Substitutions in a minibinder against a Flavobacterium nucleotidyl transferase domain protein

The target is a polymerase nucleotidyl transferase domain-containing protein from Flavobacterium.

Target sequence: MEVNIINEIKTIAERYCDHSFFVFGSYITNGKTYGDIDILIIYKTIDHIEQIRRDFQKINSYEIFHLMFLSYEEEEEIKFIKKVEAVDISGNWQL

Starting binder sequence: MDEELERELRRLLSVAERRKRKFVEEAKSLGISPEEYFERNGFTPESIIAVIYYHFRDALRDPRRRREIIEFLSRTGSDESRDALEYILRQ

Backbone model:
Amino acid sequence: MEVNIINEIKTIAERYCDHSFFVFGSYITNGKTYGDIDILIIYKTIDHIEQIRRDFQKINSYEIFHLMFLSYEEEEEIKFIKKVEAVDISGNWQL
Amino acid sequence: MDEELERELRRLLSVAERRKRKFVEEAKSLGISPEEYFERNGFTPESIIAVIYYHFRDALRDPRRRREIIEFLSRTGSDESRDALEYILRQ
Repeated sequence: MEVNIINEIKTIAERYCDHSFFVFGSYITNGKTYGDIDILIIYKTIDHIEQIRRDFQKINSYEIFHLMFLSYEEEEEIKFIKKVEAVDISGNWQL
Repeated sequence: MDEELERELRRLLSVAERRKRKFVEEAKSLGISPEEYFERNGFTPESIIAVIYYHFRDALRDPRRRREIIEFLSRTGSDESRDALEYILRQ
């Protein structure tokens, strides 16, 4: 069940090569929670944000995704990935 | 409030303010309203506010630090501090 959701998120991430996708929050810490799945997306251009939201809405699941967006520059300043121990699921992150 | 905590809070609020200004300026350069810009790009400004919440989530679990953060946000009075405060109180 968890593997299917991660694979679907990875499939979405493959469509956006310049973006990095991370999972964090209760889904990572609890494993079996039925709350929102927290997704962090690091983007280089804003053009794709609407299409990314649509792609997540097409996932056939009862899960509710909470999408959070940061630019590369904002993440470098905030260091949010480290703060919440977000897990890279796209394989695109180089920091 | 701890100087480091206040410094980080000010820094993250500043990031949120700069993001808002950048998007408003981009909308203006395109000749459209900020609201239309957000709709076209599927962007929700609330995501940066949620990032602020999660960044300080551990501190917000401590009743003393939670009170100090709420008082700081109340006194600051900016749009971004108000949005963060409302998010925190809604939980």

Every structure and binding effect described here is predicted by computation, not measured.

1. The starting design is the first parent sequence, the one a variant must beat. What does Y37F, in the binder's helix 2, do to it? Result: Predicted binding is essentially unchanged, and the substitution is not kept. Tyrosine and phenylalanine both rest against target I46, which suggests that the ring matters more here than the hydroxyl. Binder F43 loses its own contact with I46 at no evident cost.

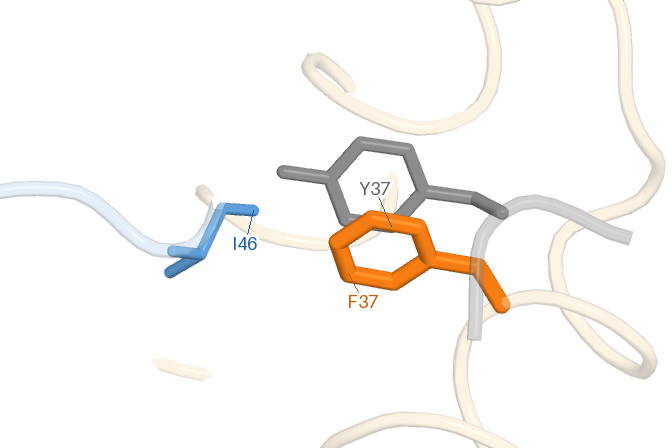
Binder Y37F beside target I46, with the old side chain in gray, the new one in orange and the target in blue. Dashes in these pictures mark polar contacts in a single prediction; the description keeps to bonds found in a majority of the models.

2. How does R18H, in the binder's helix 1, compare with the parent sequence? Result: Predicted binding is greatly reduced. Binder R18 forms a salt bridge with target E77, whereas histidine makes no lasting contact. Being shorter and mostly uncharged at neutral pH, histidine probably lacks both the reach and the charge to pair with that glutamate.

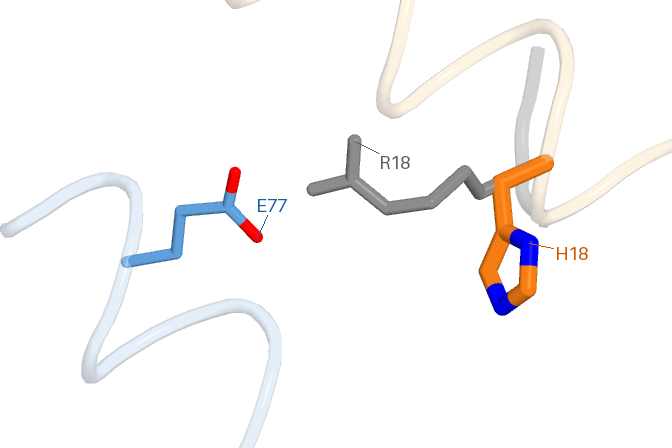
Binder R18H shown with target E77.

3. What follows from S47A, in the binder's helix 3? Result: The substitution is computed to be unfavorable. Serine only grazes target F69, and alanine only grazes target M68. Elsewhere, binder R19 gains packing against target E74, while binder Y37 loses contact with target I46. These small shifts do not clearly explain the outcome.

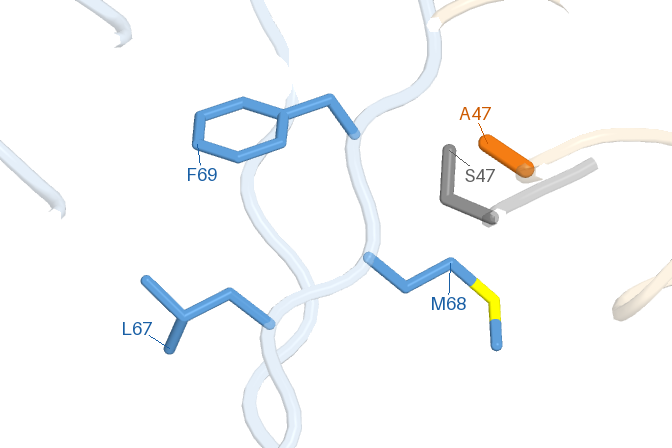
Binder S47A near target L67, M68 and F69.

4. What is the effect of L12P, in the binder's helix 1? Result: There is a large reduction in predicted binding. Leucine makes a nonpolar contact with target I78, which proline hardly reaches. Proline also lacks the backbone NH needed for helical hydrogen bonding, so it may distort the helix. New packing between binder R11 and target E77 does not compensate.

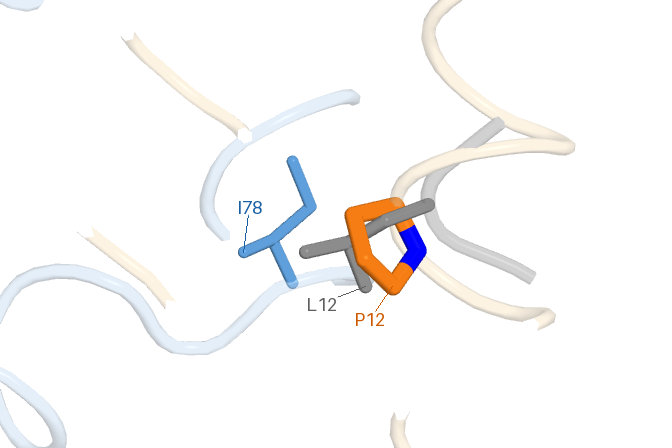
Binder L12P next to target I78.

5. How does the binder fare with R18K+Y54N, in helices 1 and 3? Result: Predicted binding is improved, and this variant becomes the parent sequence. Lysine preserves the positive charge and the salt bridge to target E77. Binder N54 still lies against target F24 and F80 but gives up the tyrosine's contact with target M68, and binder V51 loses contact with target I78. The contacts offer no obvious reason for the gain, and neither substitution is tested alone.

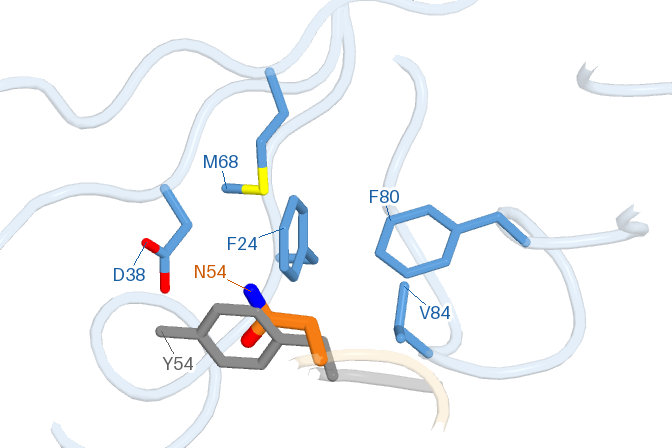
Binder Y54N among target F24, D38, M68, F80 and V84.

6. What happens with N41P+F43N, in the binder's helix 2 and the loop after it? Result: The pair is computed to be highly unfavorable. In the parent sequence, binder N41 contacts target I46 and shares a backbone hydrogen bond with target E50, while binder F43 sits against target I46 and I49. The variant cannot be placed reliably on the target. Proline may disturb the backbone and asparagine may offer too little nonpolar surface, but their effects cannot be separated.

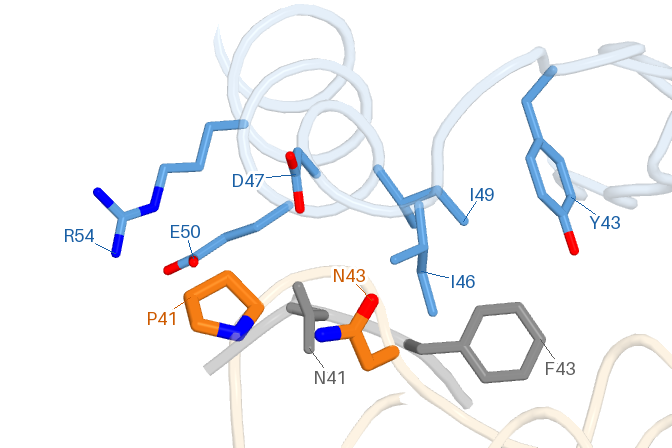
Binder N41P+F43N laid onto the parent's pose, near target I46, I49 and E50.

7. What does K18S+F43Y, in the binder's helix 1 and the same loop, do? Result: Predicted binding is sharply reduced. No dependable bound arrangement emerges, so the new contacts are unknown. Serine cannot replace the lysine's salt bridge to target E77, and tyrosine adds a hydroxyl to a ring that lay against target I46 and I49. Losing the charge would fit the outcome of R18H, although the tyrosine may also contribute.

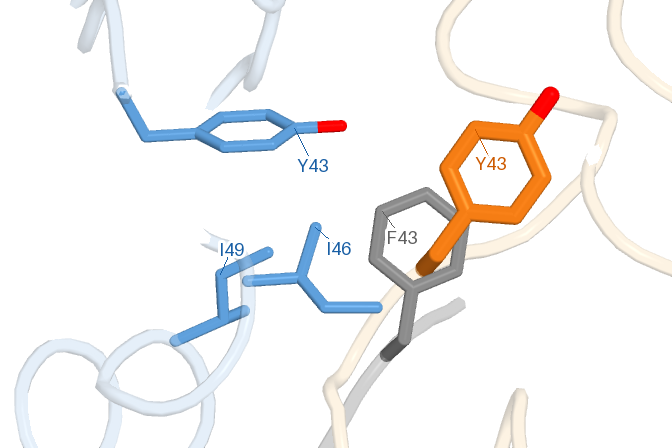
Binder F43Y with target Y43, I46 and I49.

8. How does I48E, in the binder's helix 3, affect the design? Result: It is computed to be strongly unfavorable. Isoleucine only brushes target L70 and I78, yet with glutamate the binder's position on the target becomes uncertain. A plausible reason is that a negative charge is poorly accommodated beside these nonpolar residues and near the acidic target E74.

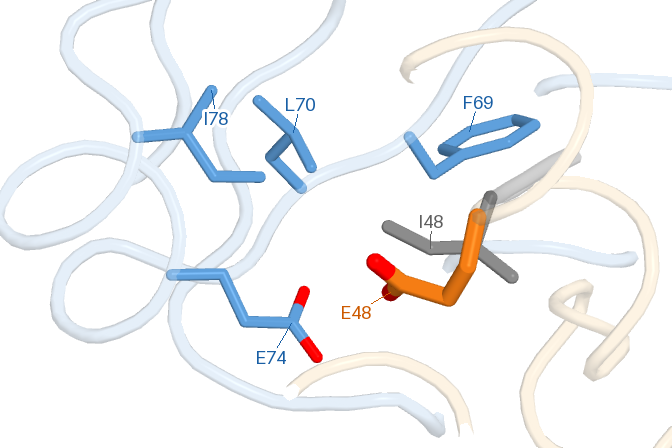
Binder I48E laid onto the parent's pose, with target F69, L70, E74 and I78.

9. Does R40Q, in the binder's helix 2, alter the prediction? Result: Predicted binding is about the same, and the parent sequence keeps R40. Arginine and glutamine each make only glancing contact with target E50. The arginine forms no steady salt bridge there, which may be why its charge is dispensable.

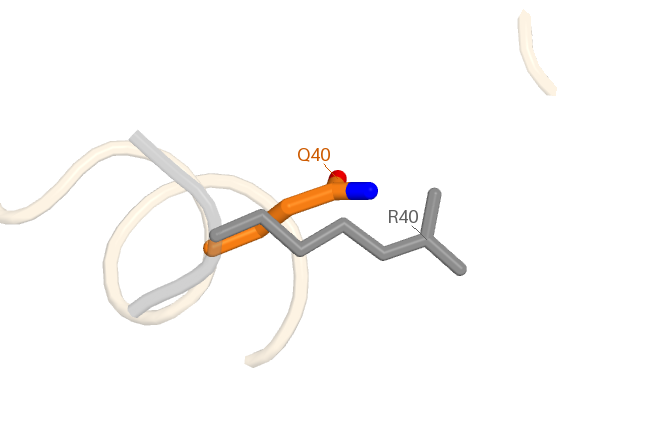
Binder R40Q, with no target residue close enough to be drawn.

10. What comes of G42V+A50L, in the binder's loop and helix 3? Result: Predicted binding is reduced by a wide margin. In the parent sequence, the backbone of binder G42 hydrogen-bonds to target R53, and binder A50 fits against target M68. The variant yields no trustworthy model of the complex. Valine may restrict a loop shape that glycine allows, or leucine may crowd the methionine; either or both could be responsible.

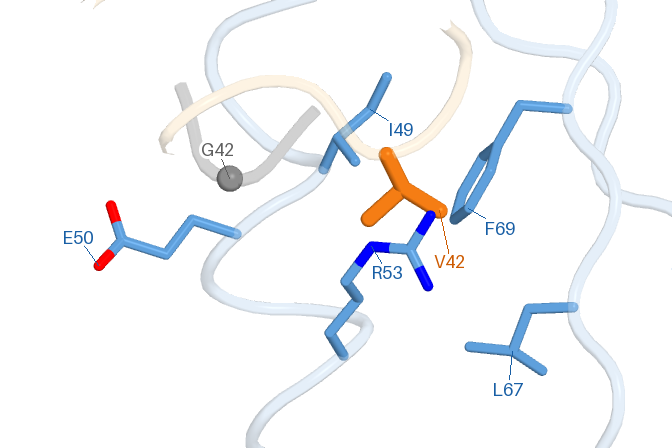
Binder G42V laid onto the parent's pose, near target I49, E50, R53 and F69.

11. How does R11K+F43E, in the binder's helix 1 and loop, compare? Result: The pair is computed to be favorable, and both substitutions join the parent sequence. Binder K11 packs against target E77, which R11 was only skimming. Binder E43 gives up the phenylalanine's contact with target I46, keeps the one with target I49 and adds a salt bridge to target R53. Glutamate seems suited to a spot with both nonpolar and basic neighbors, though the gain cannot be assigned to it alone.

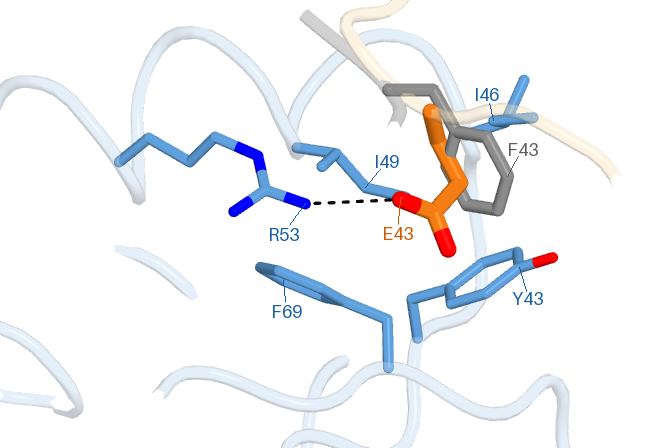
Binder F43E among target Y43, I46, I49, R53 and F69.

12. What is the outcome of R19A, in the binder's helix 1? Result: Predicted binding is greatly reduced. Arginine donates a hydrogen bond to the backbone of target F69 and forms a salt bridge with target E74. Alanine can do neither, and the variant has no well-defined position on the target, suggesting that this arginine is an anchor.

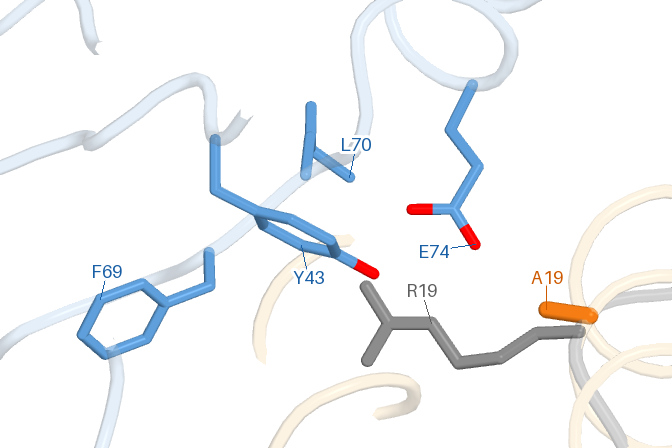
Binder R19A laid onto the parent's pose, with target Y43, F69, L70 and E74.

13. What about R19K+G42E, in the binder's helix 1 and loop? Result: This variant is computed to be unfavorable. Lysine retains the bonds to target F69 and E74 and adds a hydrogen bond to target Y43. Binder E42, however, loses the glycine's backbone bond to target R53. Binder Y37 and N41 also come away from target I46, and N41 loses its bond to target E50, although binder S47 gains contact with target M68. The losses cluster around the loop, which points toward G42E without isolating it.

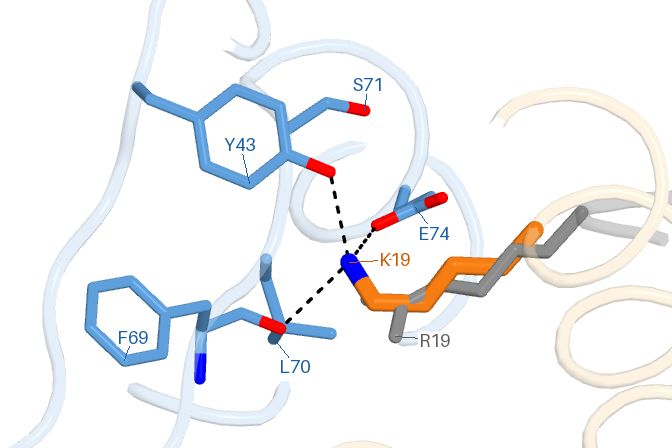
Binder R19K with target Y43, F69, L70, S71 and E74.

14. How does the design respond to E43Y+N54D, in the binder's loop and helix 3? Result: Predicted binding is severely reduced. Tyrosine makes no stable contact, so the salt bridge to target R53 and the packing against target I49 disappear. Aspartate keeps target F80 but loses target F24, and its charge may suit these aromatic neighbors poorly. Binder A50 also parts from target M68, and new contacts from binder K11 and V51 do not make up the difference. Either substitution could be costly.

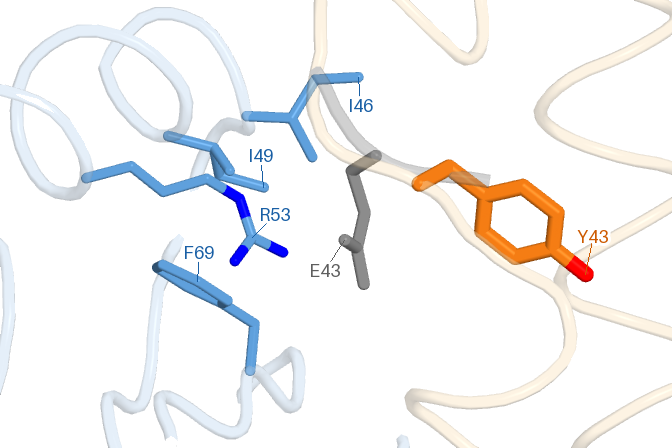
Binder E43Y near target I46, I49, R53 and F69.

15. What does I48V+N54S, both in the binder's helix 3, do? Result: The combination is computed to be unfavorable. Binder I48 now packs against target L70 in the parent sequence, and valine scarcely reaches it. Serine stays against target F80 but loses the asparagine's contact with target F24. Both side chains are smaller, so looser packing at either site is a likely cause.

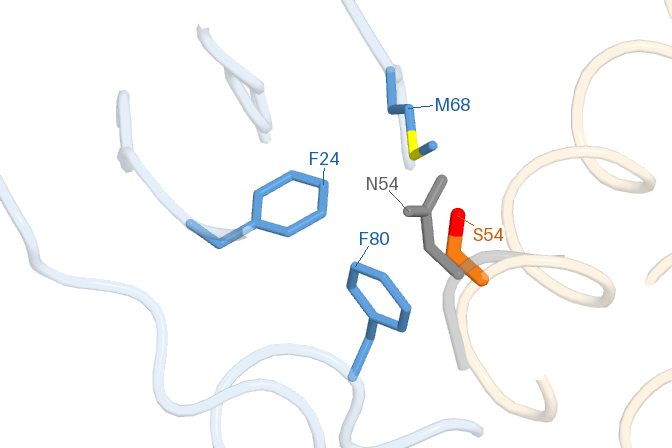
Binder N54S beside target F24, M68 and F80.

16. What is the effect of H55Y, in the binder's helix 3? Result: Predicted binding is improved, and Y55 is carried forward in the parent sequence. Tyrosine keeps the histidine's contacts with target F80 and K83 and also reaches target I78. The larger ring probably covers this mostly nonpolar patch more fully. As the only substitution in the variant, it can take the credit.

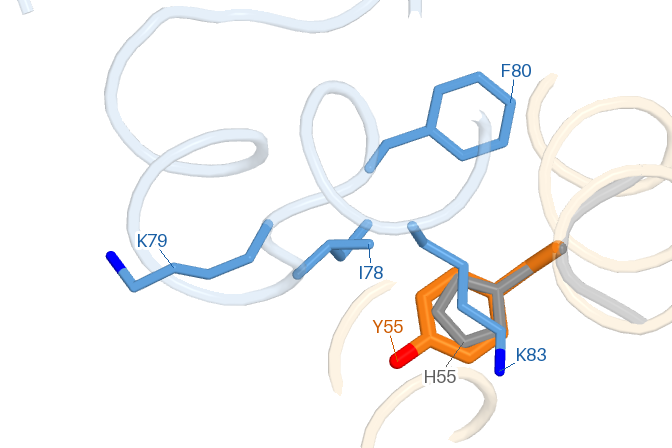
Binder H55Y with target I78, K79, F80 and K83.

17. How does I48T, in the binder's helix 3, fare? Result: Predicted binding is reduced. Threonine loses the isoleucine's contact with target L70 and finds no other. Binder Y55 also slips off target I78, while binder K11 gains contact with it. Together with I48E and the variant containing I48V, this suggests that the position needs both nonpolar character and enough length.

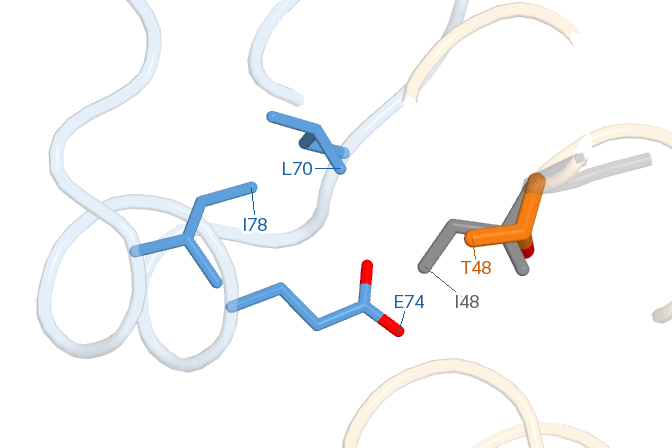
Binder I48T near target L70, E74 and I78.

18. What happens with Y37F+Y55V, in the binder's helices 2 and 3? Result: The pair is computed to be very unfavorable. Binder F37 still meets target I46, while V55 keeps target F80 and K83 but no longer reaches target I78. Among other shifts, binder I48 loses target L70 and binder V51 picks up target I78. Since Y37F alone was neutral in an earlier parent sequence, losing the ring at position 55 is the likelier cause.

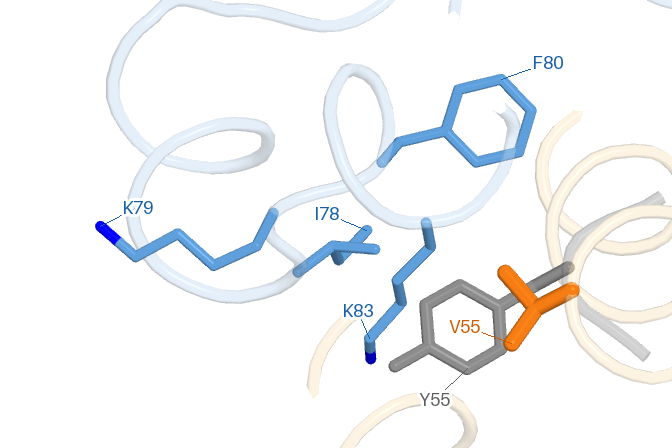
Binder Y55V with target I78, K79, F80 and K83.

19. What follows from K18R+E39R, in the binder's helices 1 and 2? Result: Predicted binding is effectively unchanged, and the parent sequence stays as it is. Arginine forms the salt bridge to target E77 just as lysine does, and binder position 39 has no persistent target contact with either charge. Binder E43 and I48 lose packing against target F69 and L70, respectively, without an evident penalty. Either long, basic side chain appears to serve at position 18.

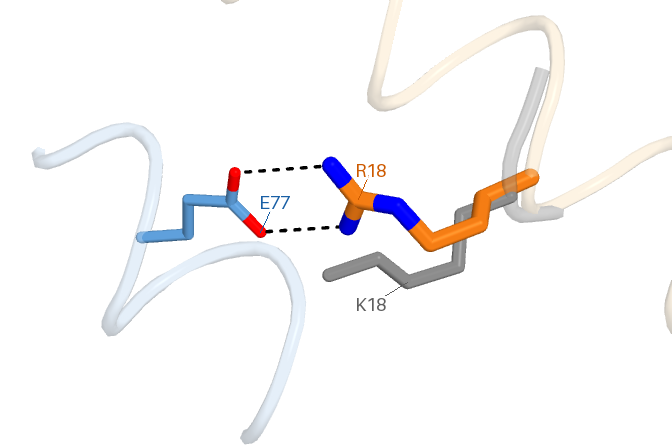
Binder K18R shown with target E77.

The best design overall is variant 16, which carries R11K+R18K+F43E+Y54N+H55Y. Its predicted binding is greatly improved over the start, and its interface is modelled with confidence.

Final binder sequence: MDEELERELRKLLSVAEKRKRKFVEEAKSLGISPEEYFERNGETPESIIAVIYNYFRDALRDPRRRREIIEFLSRTGSDESRDALEYILRQ

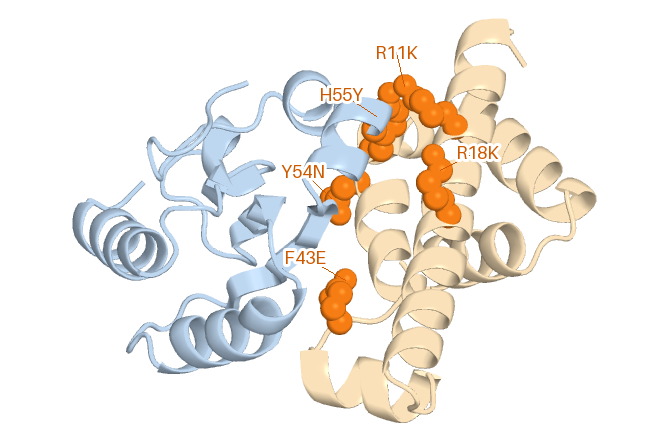
The whole final complex, with the target in pale blue, the binder in pale orange and the side chains that differ from the start as orange spheres.

Along the binder's helix 1, the predictions favor long, positively charged side chains facing the target's acidic residues: lysine or arginine at 18 for target E77, and arginine at 19 for target E74 and the F69 backbone. Lysine at 19 makes similar contacts but appears only in an unfavorable pair. Binder L12 and V15 supply nonpolar packing against target I78.

Around the loop, the predictions favor glycine at binder position 42 and glutamate at 43, the latter introduced together with K11. Both loop residues engage target R53, and the glutamate also lies against target I49 and F69. Nearby, binder F23, Y37 and N41 cover target I46, with phenylalanine serving about as well as tyrosine at 37.

Along helix 3, the favored surface is largely nonpolar. Binder I48, A50 and V51 together cover target M68, L70 and F80, and tyrosine at 55 spans target I78, F80 and K83. The best design has asparagine at 54 against target F24 and F80, while pairs that put aspartate or serine there have reduced predicted binding. Binder R57 adds a salt bridge to target D38.

The predictions argue against removing the positive charge at binder position 18 or 19, placing proline in the contacting helices, replacing S47 with alanine, or making position 48 polar. Paired substitutions suggest, less firmly, avoiding larger residues at 42 and 50, tyrosine or asparagine at 43, and valine at 48 or 55. Binder positions 39 and 40, which have little contact with the target, tolerate the charge changes tried.